Our target is a DUF2358 domain-containing protein from Cyanobacteriota: MDILEQIRLDYERFPYDQSYHLYAEDVYFKDPLNQFRGVDRYRRMISFISHWFKDVDLQLHGIDYSSPSQIDTRWTLSWIAPVPWQPRMRIPGRSELGLGDDGKVISHIDYWDCSRLSVLKQLFAWRA

Our starting binder is a nanobody: QVQLVESGGGLVQAGGSLKVSCAASGRTSSIKVMAWFRQAPGKEREFVSGIFSNGIEVYADSVKGRFTISRDNTKNTVSLQMDSLKPEDTAVYYCAAFETPDDFNVLFITLVYWGQGTQVTVSS

Folding the sequences together gives this model.
Amino acid sequence: MDILEQIRLDYERFPYDQSYHLYAEDVYFKDPLNQFRGVDRYRRMISFISHWFKDVDLQLHGIDYSSPSQIDTRWTLSWIAPVPWQPRMRIPGRSELGLGDDGKVISHIDYWDCSRLSVLKQLFAWRA
Amino acid sequence: QVQLVESGGGLVQAGGSLKVSCAASGRTSSIKVMAWFRQAPGKEREFVSGIFSNGIEVYADSVKGRFTISRDNTKNTVSLQMDSLKPEDTAVYYCAAFETPDDFNVLFITLVYWGQGTQVTVSS
């Protein structure tokens, strides 16, 4: 099974039916606002998104190996935040997926193509 | 449960200054963001300023440079210093607090708490 094809499918169906078996049990996850270890922590994050984020859309723009041990993705994530004024959040970004010796993802690092401040300001955008 | 109590509103002349404060009590450990919103008569509630637990401050364009938000983390109190006040700043000012799970970042909001509001009136 080609790992790039599995990841492409995961993006198409995000946040549902994610391929957690591709991840090391102690995977390192980082984004501009948070970091943690553990595939179980990663699952809890995805589970929260599936239950609380509304109208989630993860568009994959590109996926490729950047080295034998790293896969890069480029994407745009959008959703409606679960606050009363329901802002439409949008984050264009990229991910670096580091592969271990057994071919599992041992690190998953997200980078945003916008500032943390600009994302946090979207949260407060009150629109009728 | 979290309770928010605003204070410090009142009547002030244009060009003047006023400070409003908001104290949070109850189960405050999961509050990552505190913010001020305002609502003028006949208008929708709008964002004024917010402050994150890591010290990041956000301001609406209409108040940037005139208003200063601050937070006392030991008392879970947020204050808004309003300088160079204009009649257009007349509104009820509401404190808001944003709850997130402890192991998630600020975007993972579960609940927003509101205070009862404090009136700020700026006369010409």

The site is largely hydrophobic. One target helix presents Met45, Phe48, Ile49 and Trp52, with Arg41 and Arg44 at one end, and another presents Leu117, Leu120, Leu123 and Phe124. Strands and loops add Leu33, Val83 and several tryptophans. The nanobody covers the first helix with CDR3 and the second mainly with CDR2 and neighboring residues. Numbering runs sequentially along each chain, with no antibody scheme.

Every structure here, and every gain or loss in binding, is a computational estimate rather than a measurement. Substitutions are always in the nanobody, and each variant is compared with its parent, the best design so far.

We begin with V33I, F98L and L107V. Val33 rests on the target's Phe124, Phe98 on its Trp85 and Phe124, and Leu107 among its Leu33, Trp79, Trp112 and Val119. The interaction is predicted to suffer. Ile33 and Leu98 keep the same partners, but Val107 reaches only the target's Leu33, so it may be too short for this pocket.

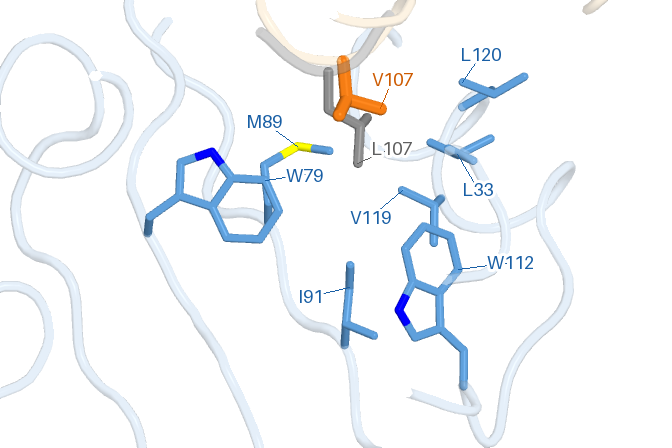
L107V near the target's Leu33, Trp79, Trp112 and Val119, with the old side chain gray, the new one orange and target residues blue. Each close-up shows one of several predicted models, with close polar atoms joined by dashes; the description keeps to bonds found in a majority of the models.

Next come F52L, I56T and T110D. Phe52 lies against the target's Leu120 and Phe124, Ile56 grazes its Arg116, Leu117 and Leu120, and Thr110 meets its Phe48 and Trp52. Predicted affinity declines steeply from the parent. No reliable complex emerges to inspect, though burying a charged aspartate against aromatic rings is a plausible cost.

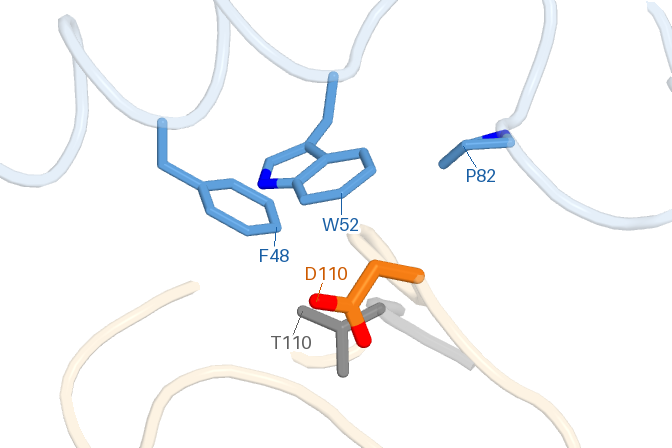
T110D beside the target's Phe48, Trp52 and Pro82.

F52T and I56L change the same CDR2 pair, where Phe52 covers the target's Leu120 and Phe124 and Ile56 sits loosely nearby. These substitutions boost predicted affinity, and both carry forward. Thr52 only brushes the target's Leu120, but Leu56 settles onto its Leu117 and Leu120, and the nanobody's Val58 gains Leu120 and Phe124. Removing the ring may let these aliphatic neighbors fit the helix more closely.

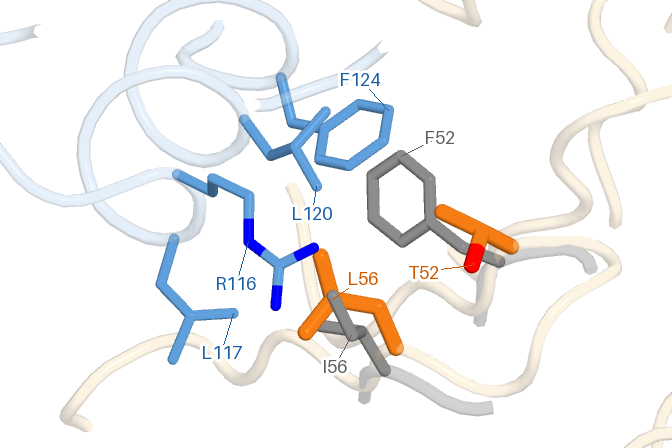
I56L and F52T near the target's Arg116, Leu117, Leu120 and Phe124.

Now take F108Y and I109V. Phe108 nestles among the target's Met45, Phe48, Ile49 and Phe53, while Ile109 touches its Val83 and Leu123. This pair is expected to weaken the complex. Tyr108 keeps the same partners, Val109 loses the target's Leu123, and the nanobody's Leu107 loses Trp79. Slightly looser packing may be responsible, but we cannot pin it on either substitution.

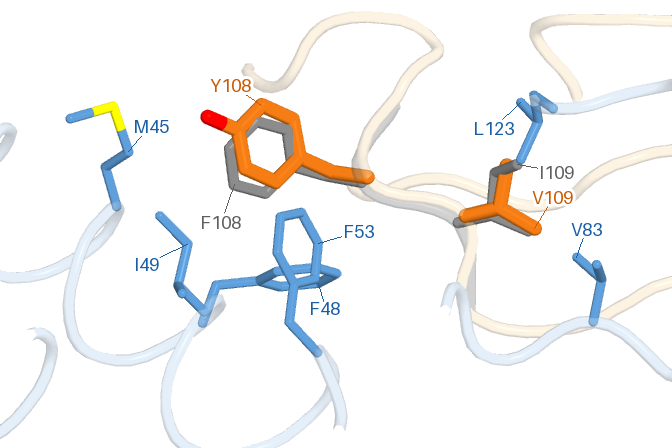
F108Y and I109V with the target's Met45, Phe48, Ile49, Phe53, Val83 and Leu123.

Consider V33W, F104W and N105T. Val33 touches the target's Phe124, Phe104 spans its Arg41, Arg44, Met45 and Phe48, and Asn105 meets its Leu33. According to the prediction, this variant binds far worse than the parent. Trp33 adds the target's Leu120, but Trp104 loses Arg41 and Phe48, and Thr105 makes only glancing contact. The nanobody's Asp103 also loses its backbone hydrogen bond to the target's Arg41. The bulky rings may be displacing their neighbors.

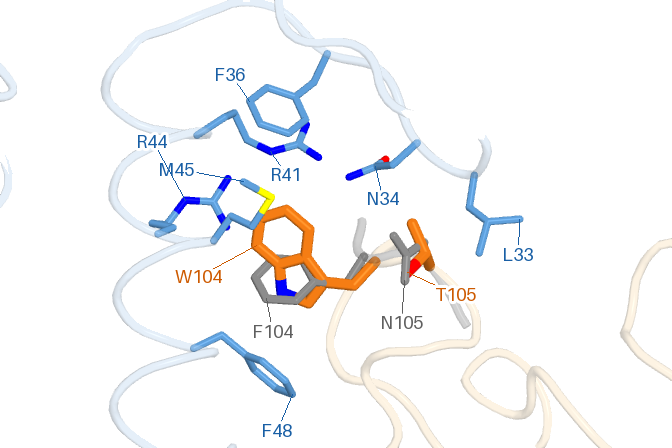
F104W and N105T near the target's Leu33, Asn34, Arg41, Arg44, Met45 and Phe48.

We turn to T100S, V106W and F108Y. Thr100 has no steady partner, Val106 skims the target's Leu33, Leu120 and Leu123, and Phe108 sits by its Met45, Phe48, Ile49 and Phe53. The modelled interaction benefits, and all three join the parent. Trp106 packs against the target's Leu33, Val119 and Leu120, while Ser100 stays free and Tyr108 keeps the same partners. Since F108Y also appeared in a weaker variant, the likeliest explanation is the indole filling hydrophobic space that valine left open.

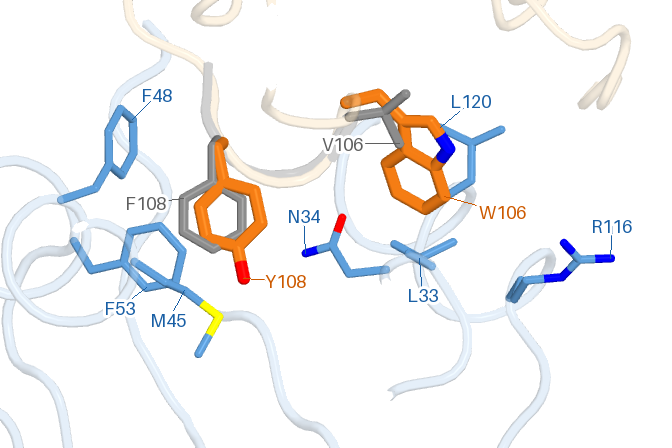
F108Y and V106W among the target's Leu33, Met45, Phe48, Phe53 and Leu120.

Next are L56P and F104A. Leu56 now lies along the target's Arg116, Leu117 and Leu120, and Phe104 covers its Arg41, Arg44, Met45 and Phe48. Computed affinity falls far below the parent's. Pro56 holds only the target's Leu117, Ala104 has no lasting contact, and the nanobody's Asp103 loses its salt bridges to Arg41 and Arg44. The phenyl ring may both bury surface and position its charged neighbor.

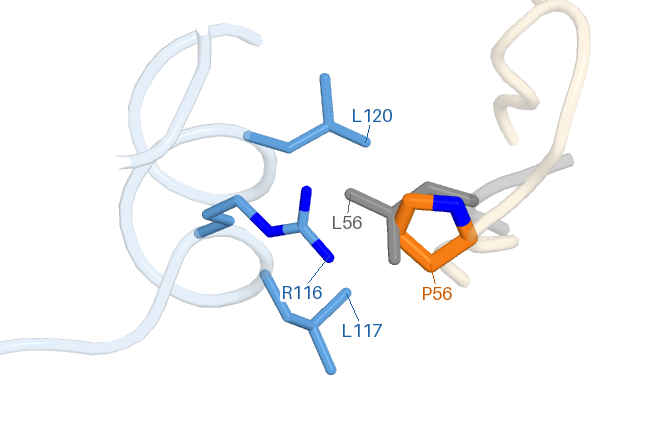
L56P beside the target's Arg116, Leu117 and Leu120.

With A35H and L56V, we change Ala35, which touches the target's Phe124, and Leu56, which spans its Arg116, Leu117 and Leu120. The pair severely compromises predicted affinity. His35 still meets the target's Phe124, but the nanobody's Val58 no longer does, and Val56 retains only Leu120. Histidine may crowd a tight spot, while valine seems to lack leucine's reach.

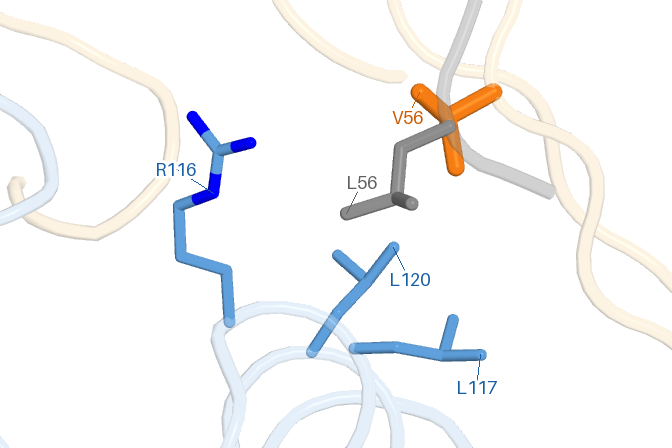
L56V beside the target's Arg116, Leu117 and Leu120.

Now we have S53R, V58A and I109V. Ser53 has no regular partner, Val58 touches the target's Leu120, Lys121 and Phe124, and Ile109 its Val83 and Leu123. These are expected to strengthen the complex, and all three carry forward. Arg53 stays free, Ala58 keeps only the target's Phe124, and Val109 only its Val83. Elsewhere, the nanobody's Phe98 trades Val83 for Leu123, and its Arg45 and Trp114 regain packing on the target's Trp126. Smaller side chains may let the framework settle closer, although I109V was also part of a weaker variant, and the contacts give no clear explanation.

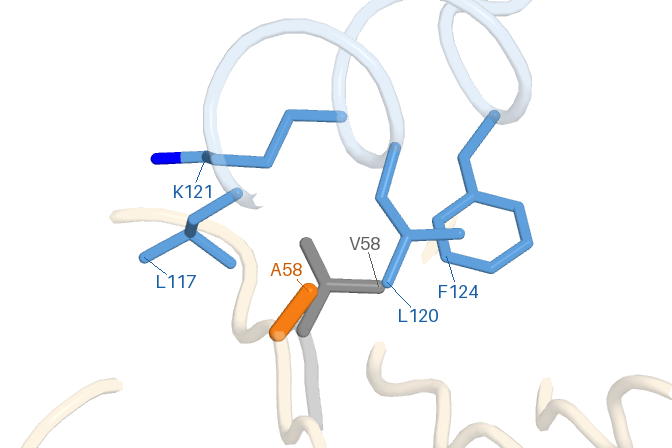
V58A near the target's Leu117, Leu120, Lys121 and Phe124.

F98Y and T110N change Phe98, which contacts the target's Trp85, Leu123 and Phe124, and Thr110, which contacts its Phe48 and Trp52. The prediction has this variant binding worse than the parent. Tyr98 swaps the target's Trp85 for Val83, and Asn110 keeps the same partners. Both add polarity amid nonpolar side chains, which probably costs water contacts without compensation.

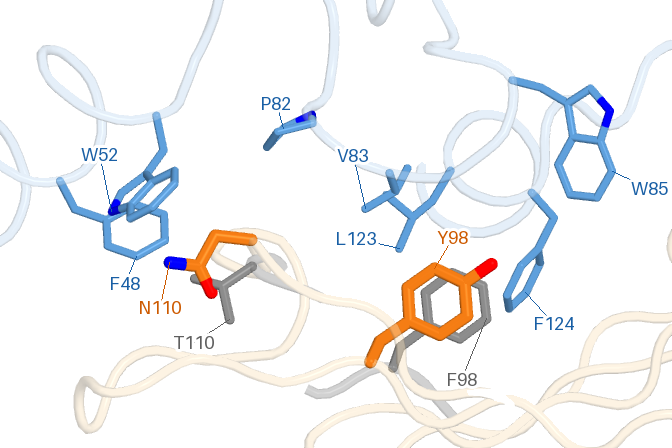
F98Y and T110N with the target's Phe48, Trp52, Val83, Trp85, Leu123 and Phe124.

Take L56M, N105P and L107R. Leu56 sits on the target's Arg116, Leu117 and Leu120, Asn105 on its Leu33, and Leu107 among its Leu33, Trp79 and Trp112. The predicted interaction suffers badly, and the model finds no dependable binding geometry. Arginine would bring charge into a hydrophobic pocket and proline could distort CDR3, but these remain guesses.

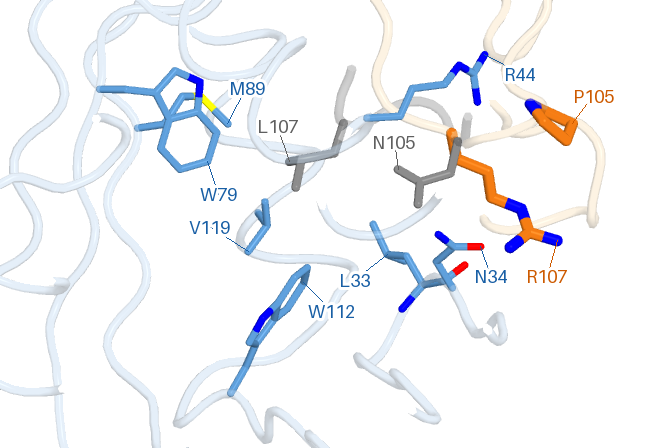
L107R and N105P, laid onto the parent's pose, near the target's Leu33, Asn34, Trp79 and Trp112.

Next we have G50P, T52I and D103E. Gly50 is just within reach of the target's Phe124, Thr52 touches its Leu120, and Asp103 pairs with its Arg41 and Arg44. Estimated affinity declines from the parent. Glu103 preserves the salt bridges, Ile52 keeps the target's Leu120, and Pro50 packs on Leu120 and Phe124. Yet the nanobody's Arg45, Ala58 and Phe98 lose packing on the target's Trp126, Phe124 and Leu123, respectively. Added bulk in CDR2 may shift the whole face.

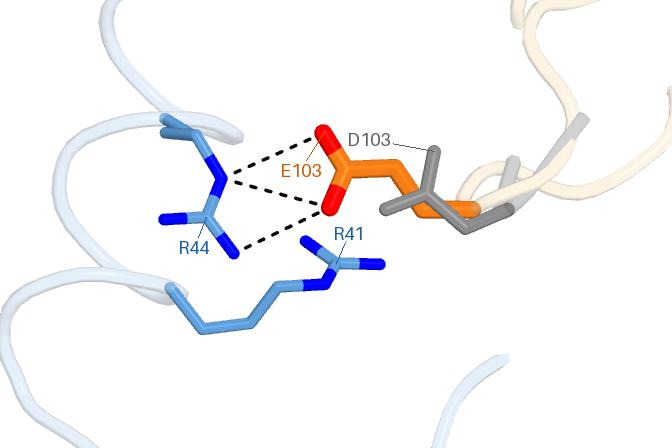
D103E with the target's Arg41 and Arg44.

G50T and Y108I change Gly50, at the edge of the target's Phe124, and Tyr108, among its Met45, Phe48, Ile49 and Phe53. Together they sharply compromise computed affinity. Ile108 exchanges the target's Met45 for Trp52. Thr50 reaches its Leu120 and Phe124, while the nanobody's Arg45, Ala58 and Phe98 lose the same packing as with Pro50. That repetition suggests there is little room at position 50, and losing the ring at 108 may add to the cost.

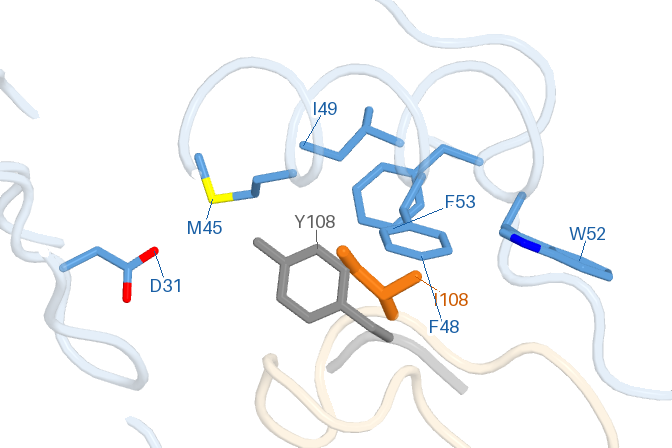
Y108I among the target's Met45, Phe48, Ile49, Trp52 and Phe53.

Consider F104M, Y108S and V112M. Phe104 and Tyr108 together cover the target from Arg41 to Phe53, and Val112 touches its Val83 and Pro84. We expect a weaker complex from the calculation. Met104 and Ser108 each retain only the target's Phe48, while Met112 shifts to its Pro84 and Trp85. A new hydrogen bond from the nanobody's Asn105 to the target's Asn34 apparently cannot replace the aromatic packing.

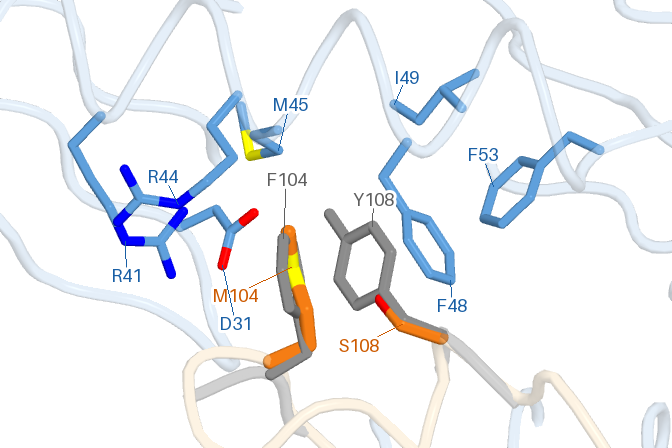
F104M and Y108S near the target's Arg41, Arg44, Met45, Phe48, Ile49 and Phe53.

We move to A58V, N105D and W106F. Ala58 touches the target's Phe124, Asn105 its Leu33, and Trp106 its Leu33, Val119 and Leu120. This variant is predicted to bind worse than the parent. Asp105 and Phe106 keep the same partners, and Val58 recovers the target's Leu120 and Lys121, but the nanobody's Arg45 and Phe98 lose packing on Trp126 and Leu123. That partly reverses the shift seen with V58A, hinting that a small residue fits better, though the new charge or smaller ring could also matter.

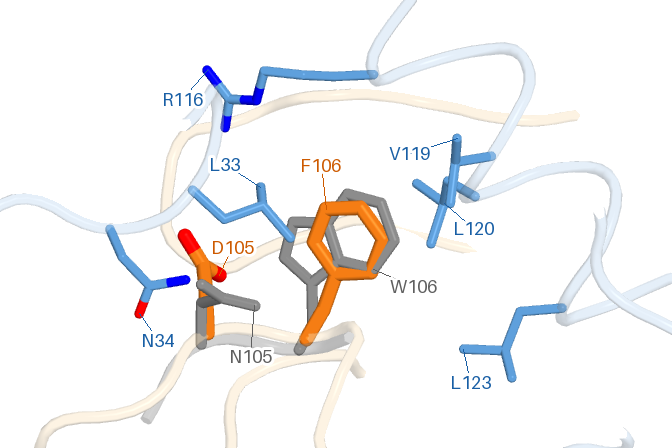
W106F and N105D near the target's Leu33, Asn34, Val119 and Leu120.

Now take A35R, F98I and F104Y. Ala35 meets the target's Phe124, Phe98 its Trp85, Leu123 and Phe124, and Phe104 its Arg41, Arg44, Met45 and Phe48. The computed interaction suffers heavily, with no trustworthy arrangement of the two chains. A long, charged arginine in alanine's small space is one suspect, but the substitutions cannot be separated.

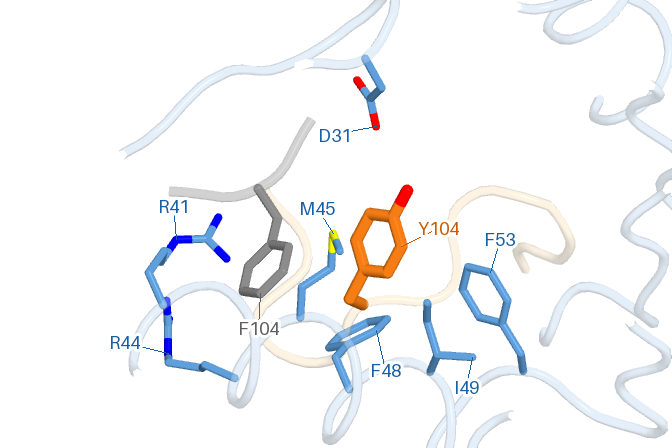
F104Y, laid onto the parent's pose, near the target's Arg41, Arg44, Met45 and Phe48.

The best design overall carries F52T, S53R, I56L, V58A, T100S, V106W, F108Y and I109V. It has a confidently modelled interface and is predicted to bind far better than the starting nanobody.

Here is its sequence: QVQLVESGGGLVQAGGSLKVSCAASGRTSSIKVMAWFRQAPGKEREFVSGITRNGLEAYADSVKGRFTISRDNTKNTVSLQMDSLKPEDTAVYYCAAFESPDDFNWLYVTLVYWGQGTQVTVSS

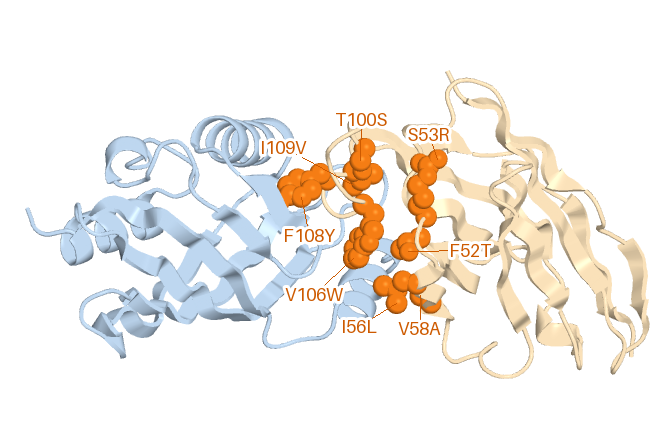
The final complex, with the target pale blue, the binder pale orange and side chains that differ from the start as orange spheres.

So what does this target want? Because substitutions came in groups, these preferences are inferences. The predictions favor a hydrophobic CDR3, with Phe104 and an aromatic residue at 108 against the target's Met45 and Phe48, Trp106 against its Leu33, Val119 and Leu120, and Leu107 reaching its Trp79 and Trp112. They favor Phe98 by the target's Trp85, Thr110 by its Phe48 and Trp52, and an acidic residue at 103 facing its Arg41 and Arg44.

On the other helix, they favor Leu56 along the target's Leu117 and Leu120, with small nanobody residues nearby: Ala35, Gly50, Thr52 and Ala58. The framework completes the interface, with Phe37, Arg45 and Trp114 on the target's Trp126, Phe47 on its Phe124, and Asp61 pairing with its Lys121.

The predictions disfavor charge at nanobody positions 35, 107 and 110, shorter side chains at 56 and 107, replacing Phe104 or the ring at 108, and added bulk around the target's Phe124.